The target was peptidoglycan L-alanyl-D-glutamate endopeptidase CwlK.

Target sequence: MTLNAKSIERLTGVHPHLVAIVQRTAAASAIPFQVSEGLRTPERQRELVAKGASQTQNSRHLTGHAVDVVLLNPDGSANWDFAKYREFSKDFLAAAAALSHPVIWGGAWTTLRDGPHFELDRKVYP

Starting minibinder sequence: NAAREMLRRLRAAQEEFIEVAAASGSESAMEMRHDIMDAVRRGGSDETIYRMFKSATRELRAQ

Predicted structure:
């Protein structure tokens, strides 16, 4: 598939290795998706902290080390099914492995999972 | 025990939010999800995360 213009814009300021993973995934995956969140501005982060929505100023989105995706239903609406995000994650993780850019998938987290979220592994990208 | 019960309550709140979000068609629902899950990743308290899910669900239902 081809990423739409909004997805490309949302990759601005995202780490080049993470951009490469997203672009490779778009080329390889049969599952339509958009980038819903990339680089978060300092102003946006301060708003979230002030509202209690974030406990710190240290978000991986603030440094361009994270992206969120939204998977699309046939009618173009957002897909909310975790099983679809698990299926998609296989394509994303395969692209990361092929490029040797280690990634952590939010859907694999054990307390509260987050299927849309992918971030560069802190062990390699502090 | 209390920790397992709190985890069950959090997961239930997340499921309710996702169900309402999926039904809502709201463009803001994914942003709400992102904000809540960022709070989780940054070590937000279980109480705070629970309240965020419940508030987001209430907001979506009001739309």

Every structure and effect described here was computed by a prediction model, not measured.

The first step, D38E in the binder's second helix, came out ahead in the prediction. The aspartate had formed a salt bridge with target R40, whereas the glutamate hydrogen-bonded to target S59. One extra methylene probably gave the carboxylate a more useful reach, and the mutation was kept.

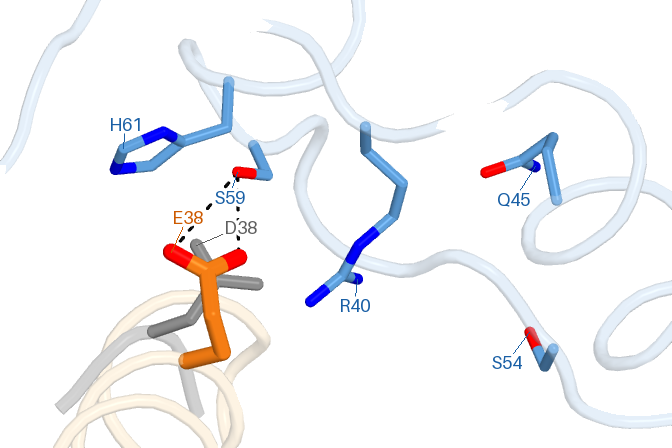
D38E near target R40, S59 and H61, with the old side chain in gray, the new one in orange and target residues in blue. These views use one predicted model apiece and draw its polar contacts as dashes; the text goes by what most predictions agree on, which may be fewer bonds.

Adding E31R in helix 2 and T48Q in helix 3 was expected to enhance affinity. Neither old side chain had a steady contact in the best design so far. R31 formed a salt bridge with target E37 and lay against target R44 despite their like charges, while Q48 hydrogen-bonded to the backbone of target G52. Either could have supplied the gain, and both were carried forward.

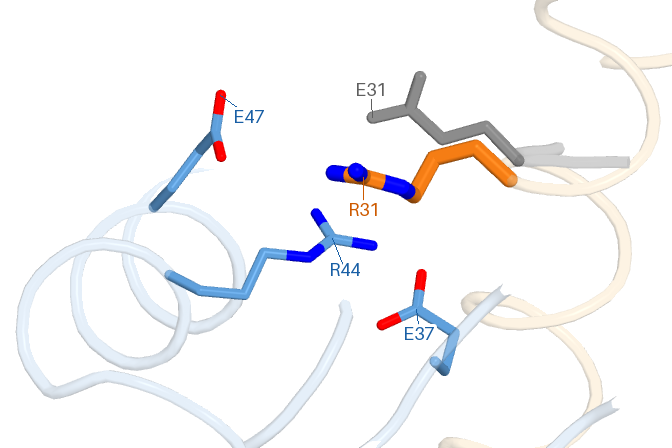
E31R with target E37, R44 and E47.

With L7I in helix 1 and D35G in helix 2, the design was predicted to bind more weakly. L7 had rested on target T111, but isoleucine found no lasting partner. Glycine gave up D35's salt bridge to target R44 and most of its contact with target L48, and it also tends to destabilize helices. The two costs could not be separated, and neither mutation was kept.

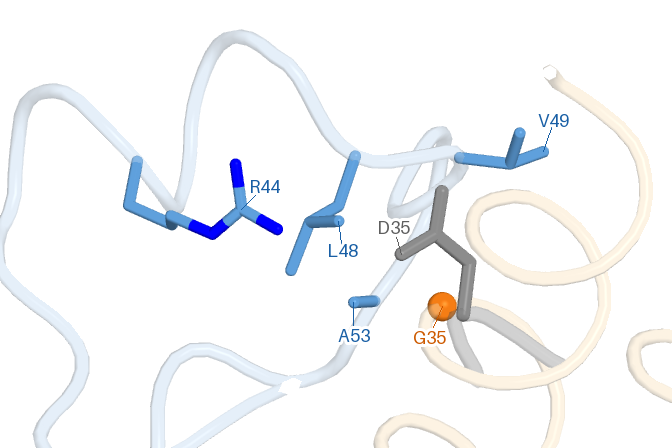
D35G with target R44, L48, V49 and A53.

V40I, in helix 2, came out behind in the prediction and was dropped. Valine and isoleucine both sat against target L112, although binder M30 lost touch with target A78. The contacts offered no clear explanation.

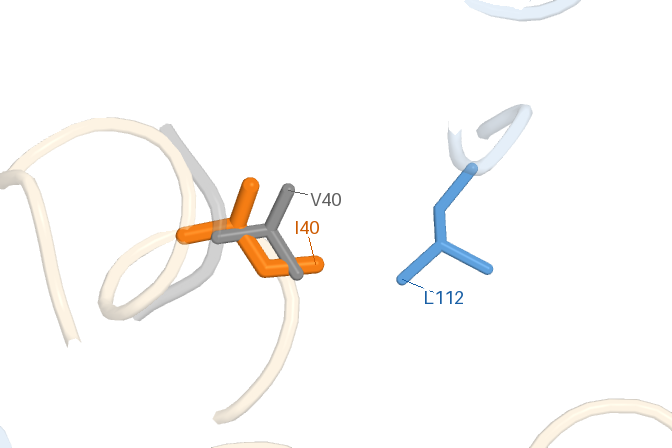
V40I beside target L112.

The charge reversal R42D, late in helix 2, was predicted to tighten binding. Arginine had lain along a target loop, hydrogen-bonding to the backbone of G52 and A53. Aspartate bonded further along that loop, to the backbone of Q55 and T56 and to the T56 side chain. A compact hydrogen-bond acceptor seemed to suit this site, and D42 joined the best design so far.

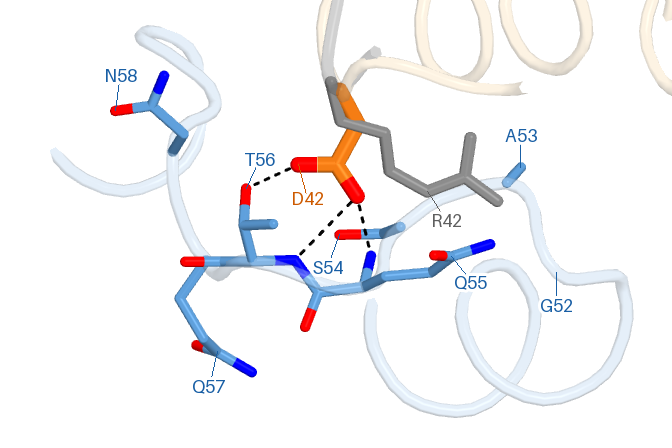
R42D with the target loop from G52 to N58.

At the same position, D42Q left predicted affinity about unchanged. Glutamine gave up the backbone bonds but hydrogen-bonded to target T56 and N58. This suggested that a negative charge was not essential, and that the earlier gain might have come from replacing the long, positive arginine with a smaller polar group. D42 stayed.

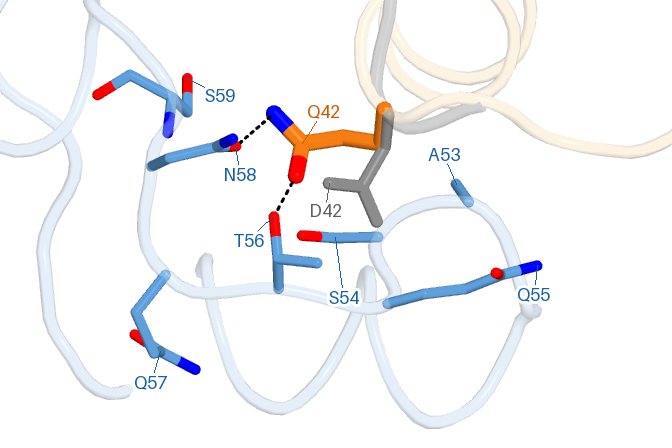
D42Q with the target loop from A53 to S59.

Together, R31E and E38S were expected to reduce affinity greatly. Position 31 traded its salt bridge with target E37 for one with target R44, but now sat near the like-charged target E47. E38 had by this stage held both target R40, through a salt bridge, and target S59; serine managed only a hydrogen bond to R40. Binder H34 also lost several contacts, so the damage had no single evident source. The pair was discarded.

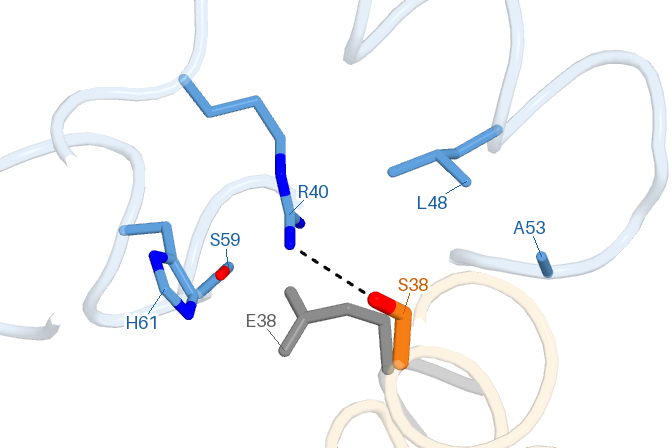
E38S with target R40, S59 and H61.

The next step, H34L in the middle of helix 2, fell behind in the prediction. Histidine had hydrogen-bonded to target R40 and D68 while touching target E37 and H61. Leucine, whose side chain cannot form hydrogen bonds, retained only the contact with E37. This charged patch apparently favored a polar partner, and H34 remained.

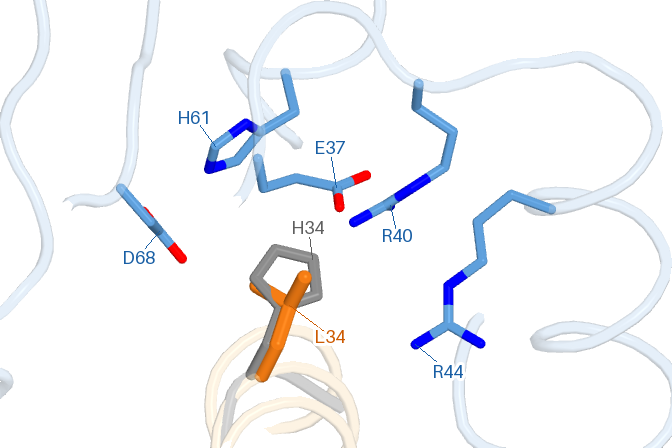
H34L among target E37, R40, H61 and D68.

A design carrying R31F and E38Q was predicted to bind much more weakly. Phenylalanine touched target E37 but could not pair with its charge. Glutamine lay against target T56, N58 and S59 without the glutamate's salt bridge or hydrogen bond. Removing two charge pairs at once plausibly explained the loss, though their shares were unknown, and both mutations were set aside.

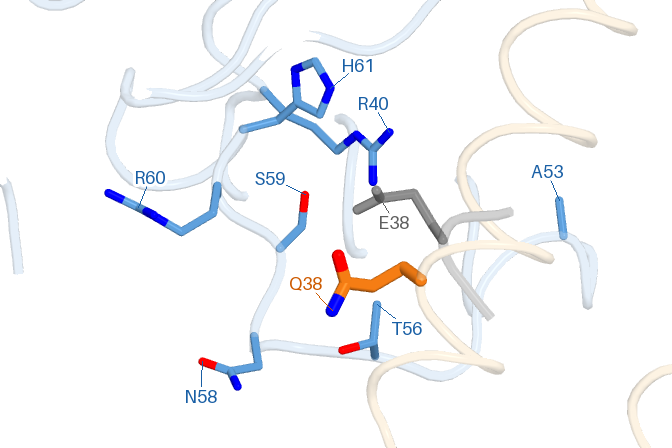
E38Q with target R40, T56, N58 and S59.

I49F, in helix 3, came out far behind in the prediction and was not kept. Isoleucine had only grazed target L112, and phenylalanine made no persistent target contact. So small a change in contacts did not account for the result; the ring may have disturbed packing among the binder's own helices.

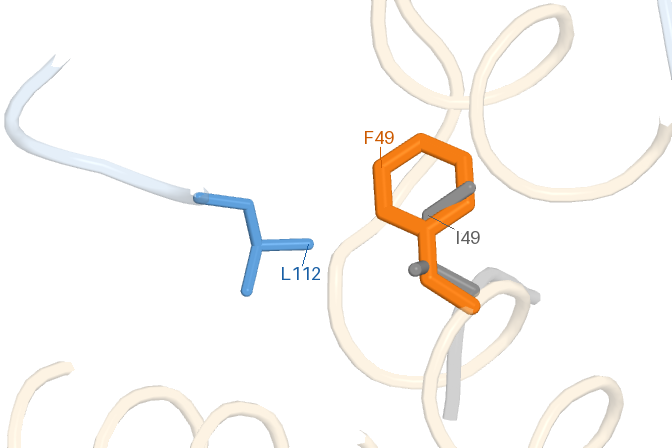
I49F near target L112.

Returning to aspartate with E38D was expected to reduce affinity. The salt bridge to target R40 survived, but the hydrogen bond to target S59 did not. In agreement with the first step, length seemed to matter as well as charge, and glutamate was retained.

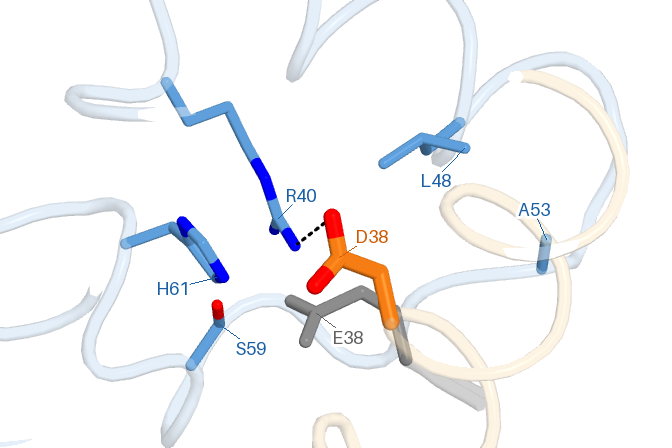
E38D with target R40, S59 and H61.

For R11Y in helix 1, the prediction was much weaker binding. Arginine had hydrogen-bonded to the backbone of target T110 and T111, whereas tyrosine simply leaned on target L112. The salt bridge between binder R33 and target D68 also disappeared. Backbone carbonyls are good partners for arginine's several donors, which a ring evidently could not replace, so R11 stayed.

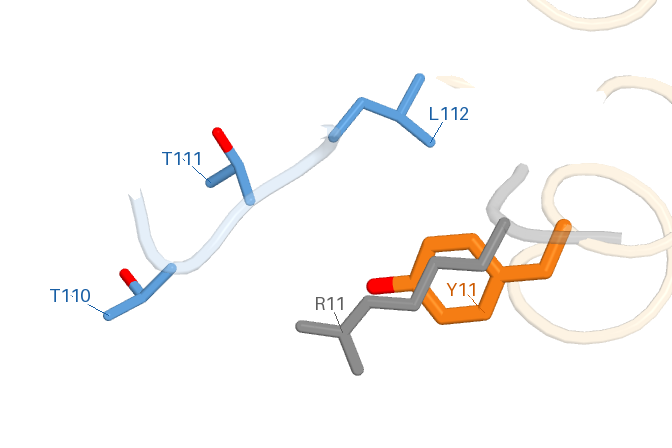
R11Y with target T110, T111 and L112.

Combining Q14R in helix 1 with R33D in helix 2 put the design far behind in the prediction. R14 preserved the glutamine's bond to the backbone of target R113 but lost its contact with target L112. R33 had formed salt bridges to target D68 and D114; aspartate lost both and placed a negative charge near D114. That reversal looked the likelier cause, but it was not tested alone. Neither mutation was adopted.

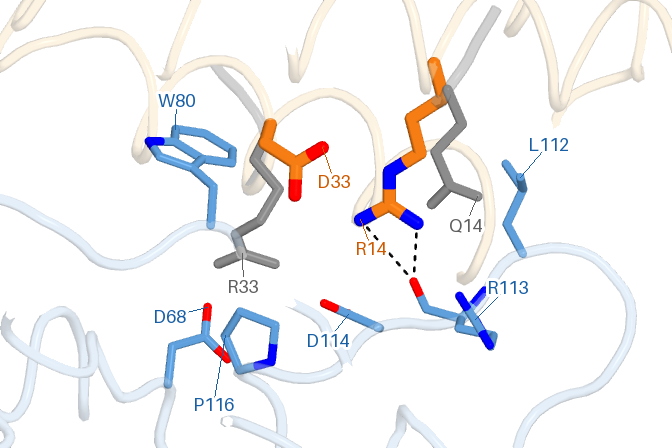
Q14R and R33D with target D68, W80, L112, R113 and D114.

M30W with R31Y, both in helix 2, was expected to lower affinity sharply. Tryptophan kept the methionine's contacts with target V70, A78 and W80 and added target S36, Y85 and P116. Tyrosine lost the salt bridge to target E37 and only brushed the target's R10 and R44. A wider footprint was therefore no guarantee of improvement, although tryptophan could not be judged on its own. Both were dropped.

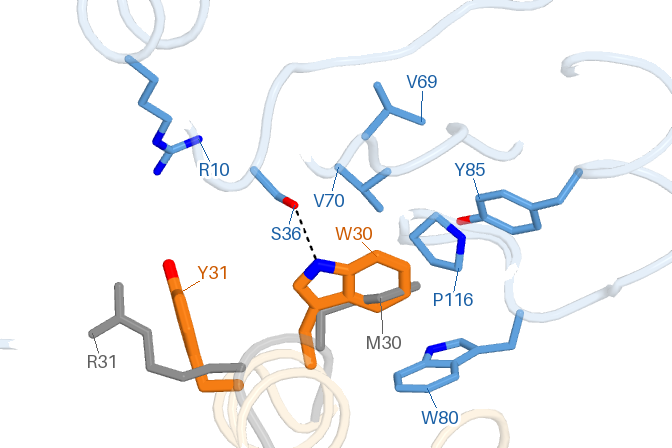
M30W and R31Y with target R10, S36, V70, W80, Y85 and P116.

The pair R33F and E38D was predicted to weaken binding and was left out. Phenylalanine maintained the arginine's contacts with target W80 and P116 but not its salt bridges to target D68 and D114. D38 this time reached both target R40 and S59. Since E38D had already fallen behind by itself, the cost of R33F remained uncertain.

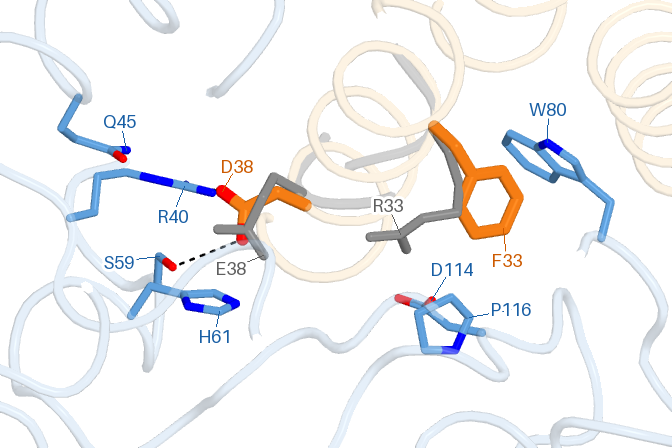
R33F and E38D with target R40, S59, W80, D114 and P116.

E38M alone was expected to cause a large drop in affinity. Methionine lay against target R40 and H61 but offered neither the salt bridge to R40 nor the hydrogen bond to target S59. Reach without a carboxylate appeared insufficient, and E38 was kept.

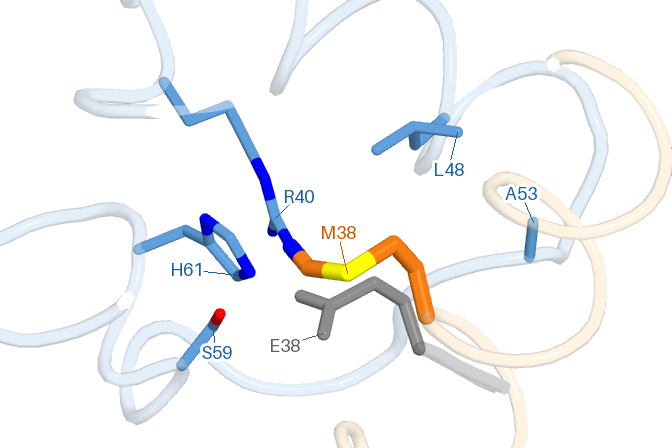
E38M with target R40, S59 and H61.

With A22Y in helix 1, the design was predicted to bind far more weakly. Both side chains touched target W80, but with tyrosine present, binder H34 lost its contacts with target E37, R40 and H61. The bulky ring may have shifted how the whole binder sat, and alanine was retained.

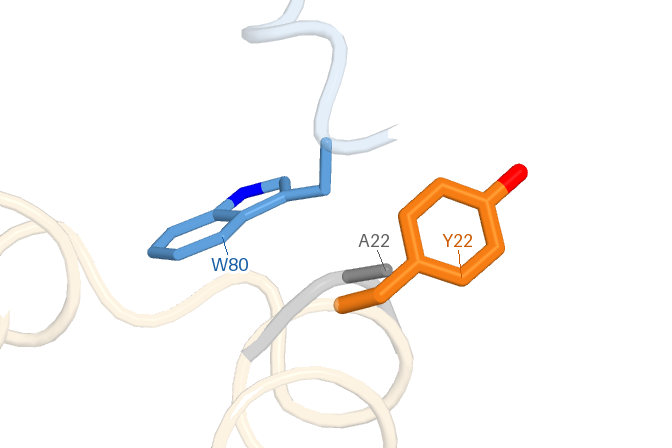
A22Y beside target W80.

The best design overall carried E31R, D38E, R42D and T48Q. It came out far ahead of the starting design in the prediction, and its interface was modelled with confidence.

Final sequence: NAAREMLRRLRAAQEEFIEVAAASGSESAMRMRHDIMEAVRDGGSDEQIYRMFKSATRELRAQ

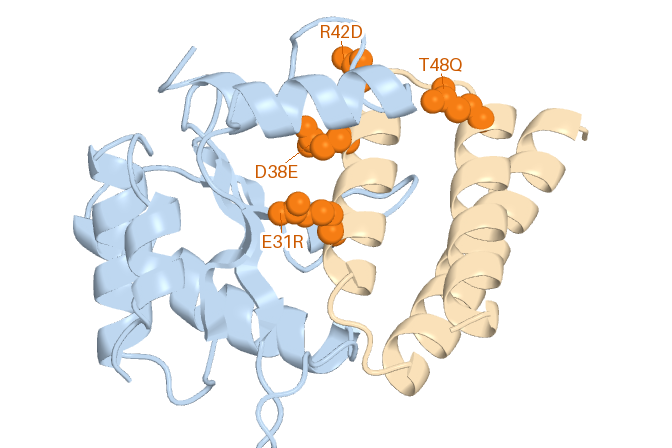
The final complex, with the target in pale blue, the binder in pale orange and side chains that differ from the start as orange spheres.

Taken together, the predictions favored a binder whose second helix matched the target's charged and polar groups. The clearest preferences were glutamate at binder position 38, reaching target R40 and S59, histidine at 34 for target R40 and D68, and aspartate or glutamine at 42 for the loop around target T56. In helix 1, they favored arginine at 11 for the backbone of target T110 and T111. Support for binder R31 facing target E37, R33 facing target D68 and D114, D35 facing target R44, and Q48 facing target G52 was less direct, because these changed only in pairs.

Nonpolar contacts completed the modelled interface. Binder F17, I18, A21, A22, A29 and M30 surrounded target W80, and binder M37 lay on target L112, though most of these were never varied. The predictions argued against aromatic rings at binder positions 11, 22 and 49, isoleucine at 40, a shorter acid at 38, and nonpolar replacements at 34 or 38.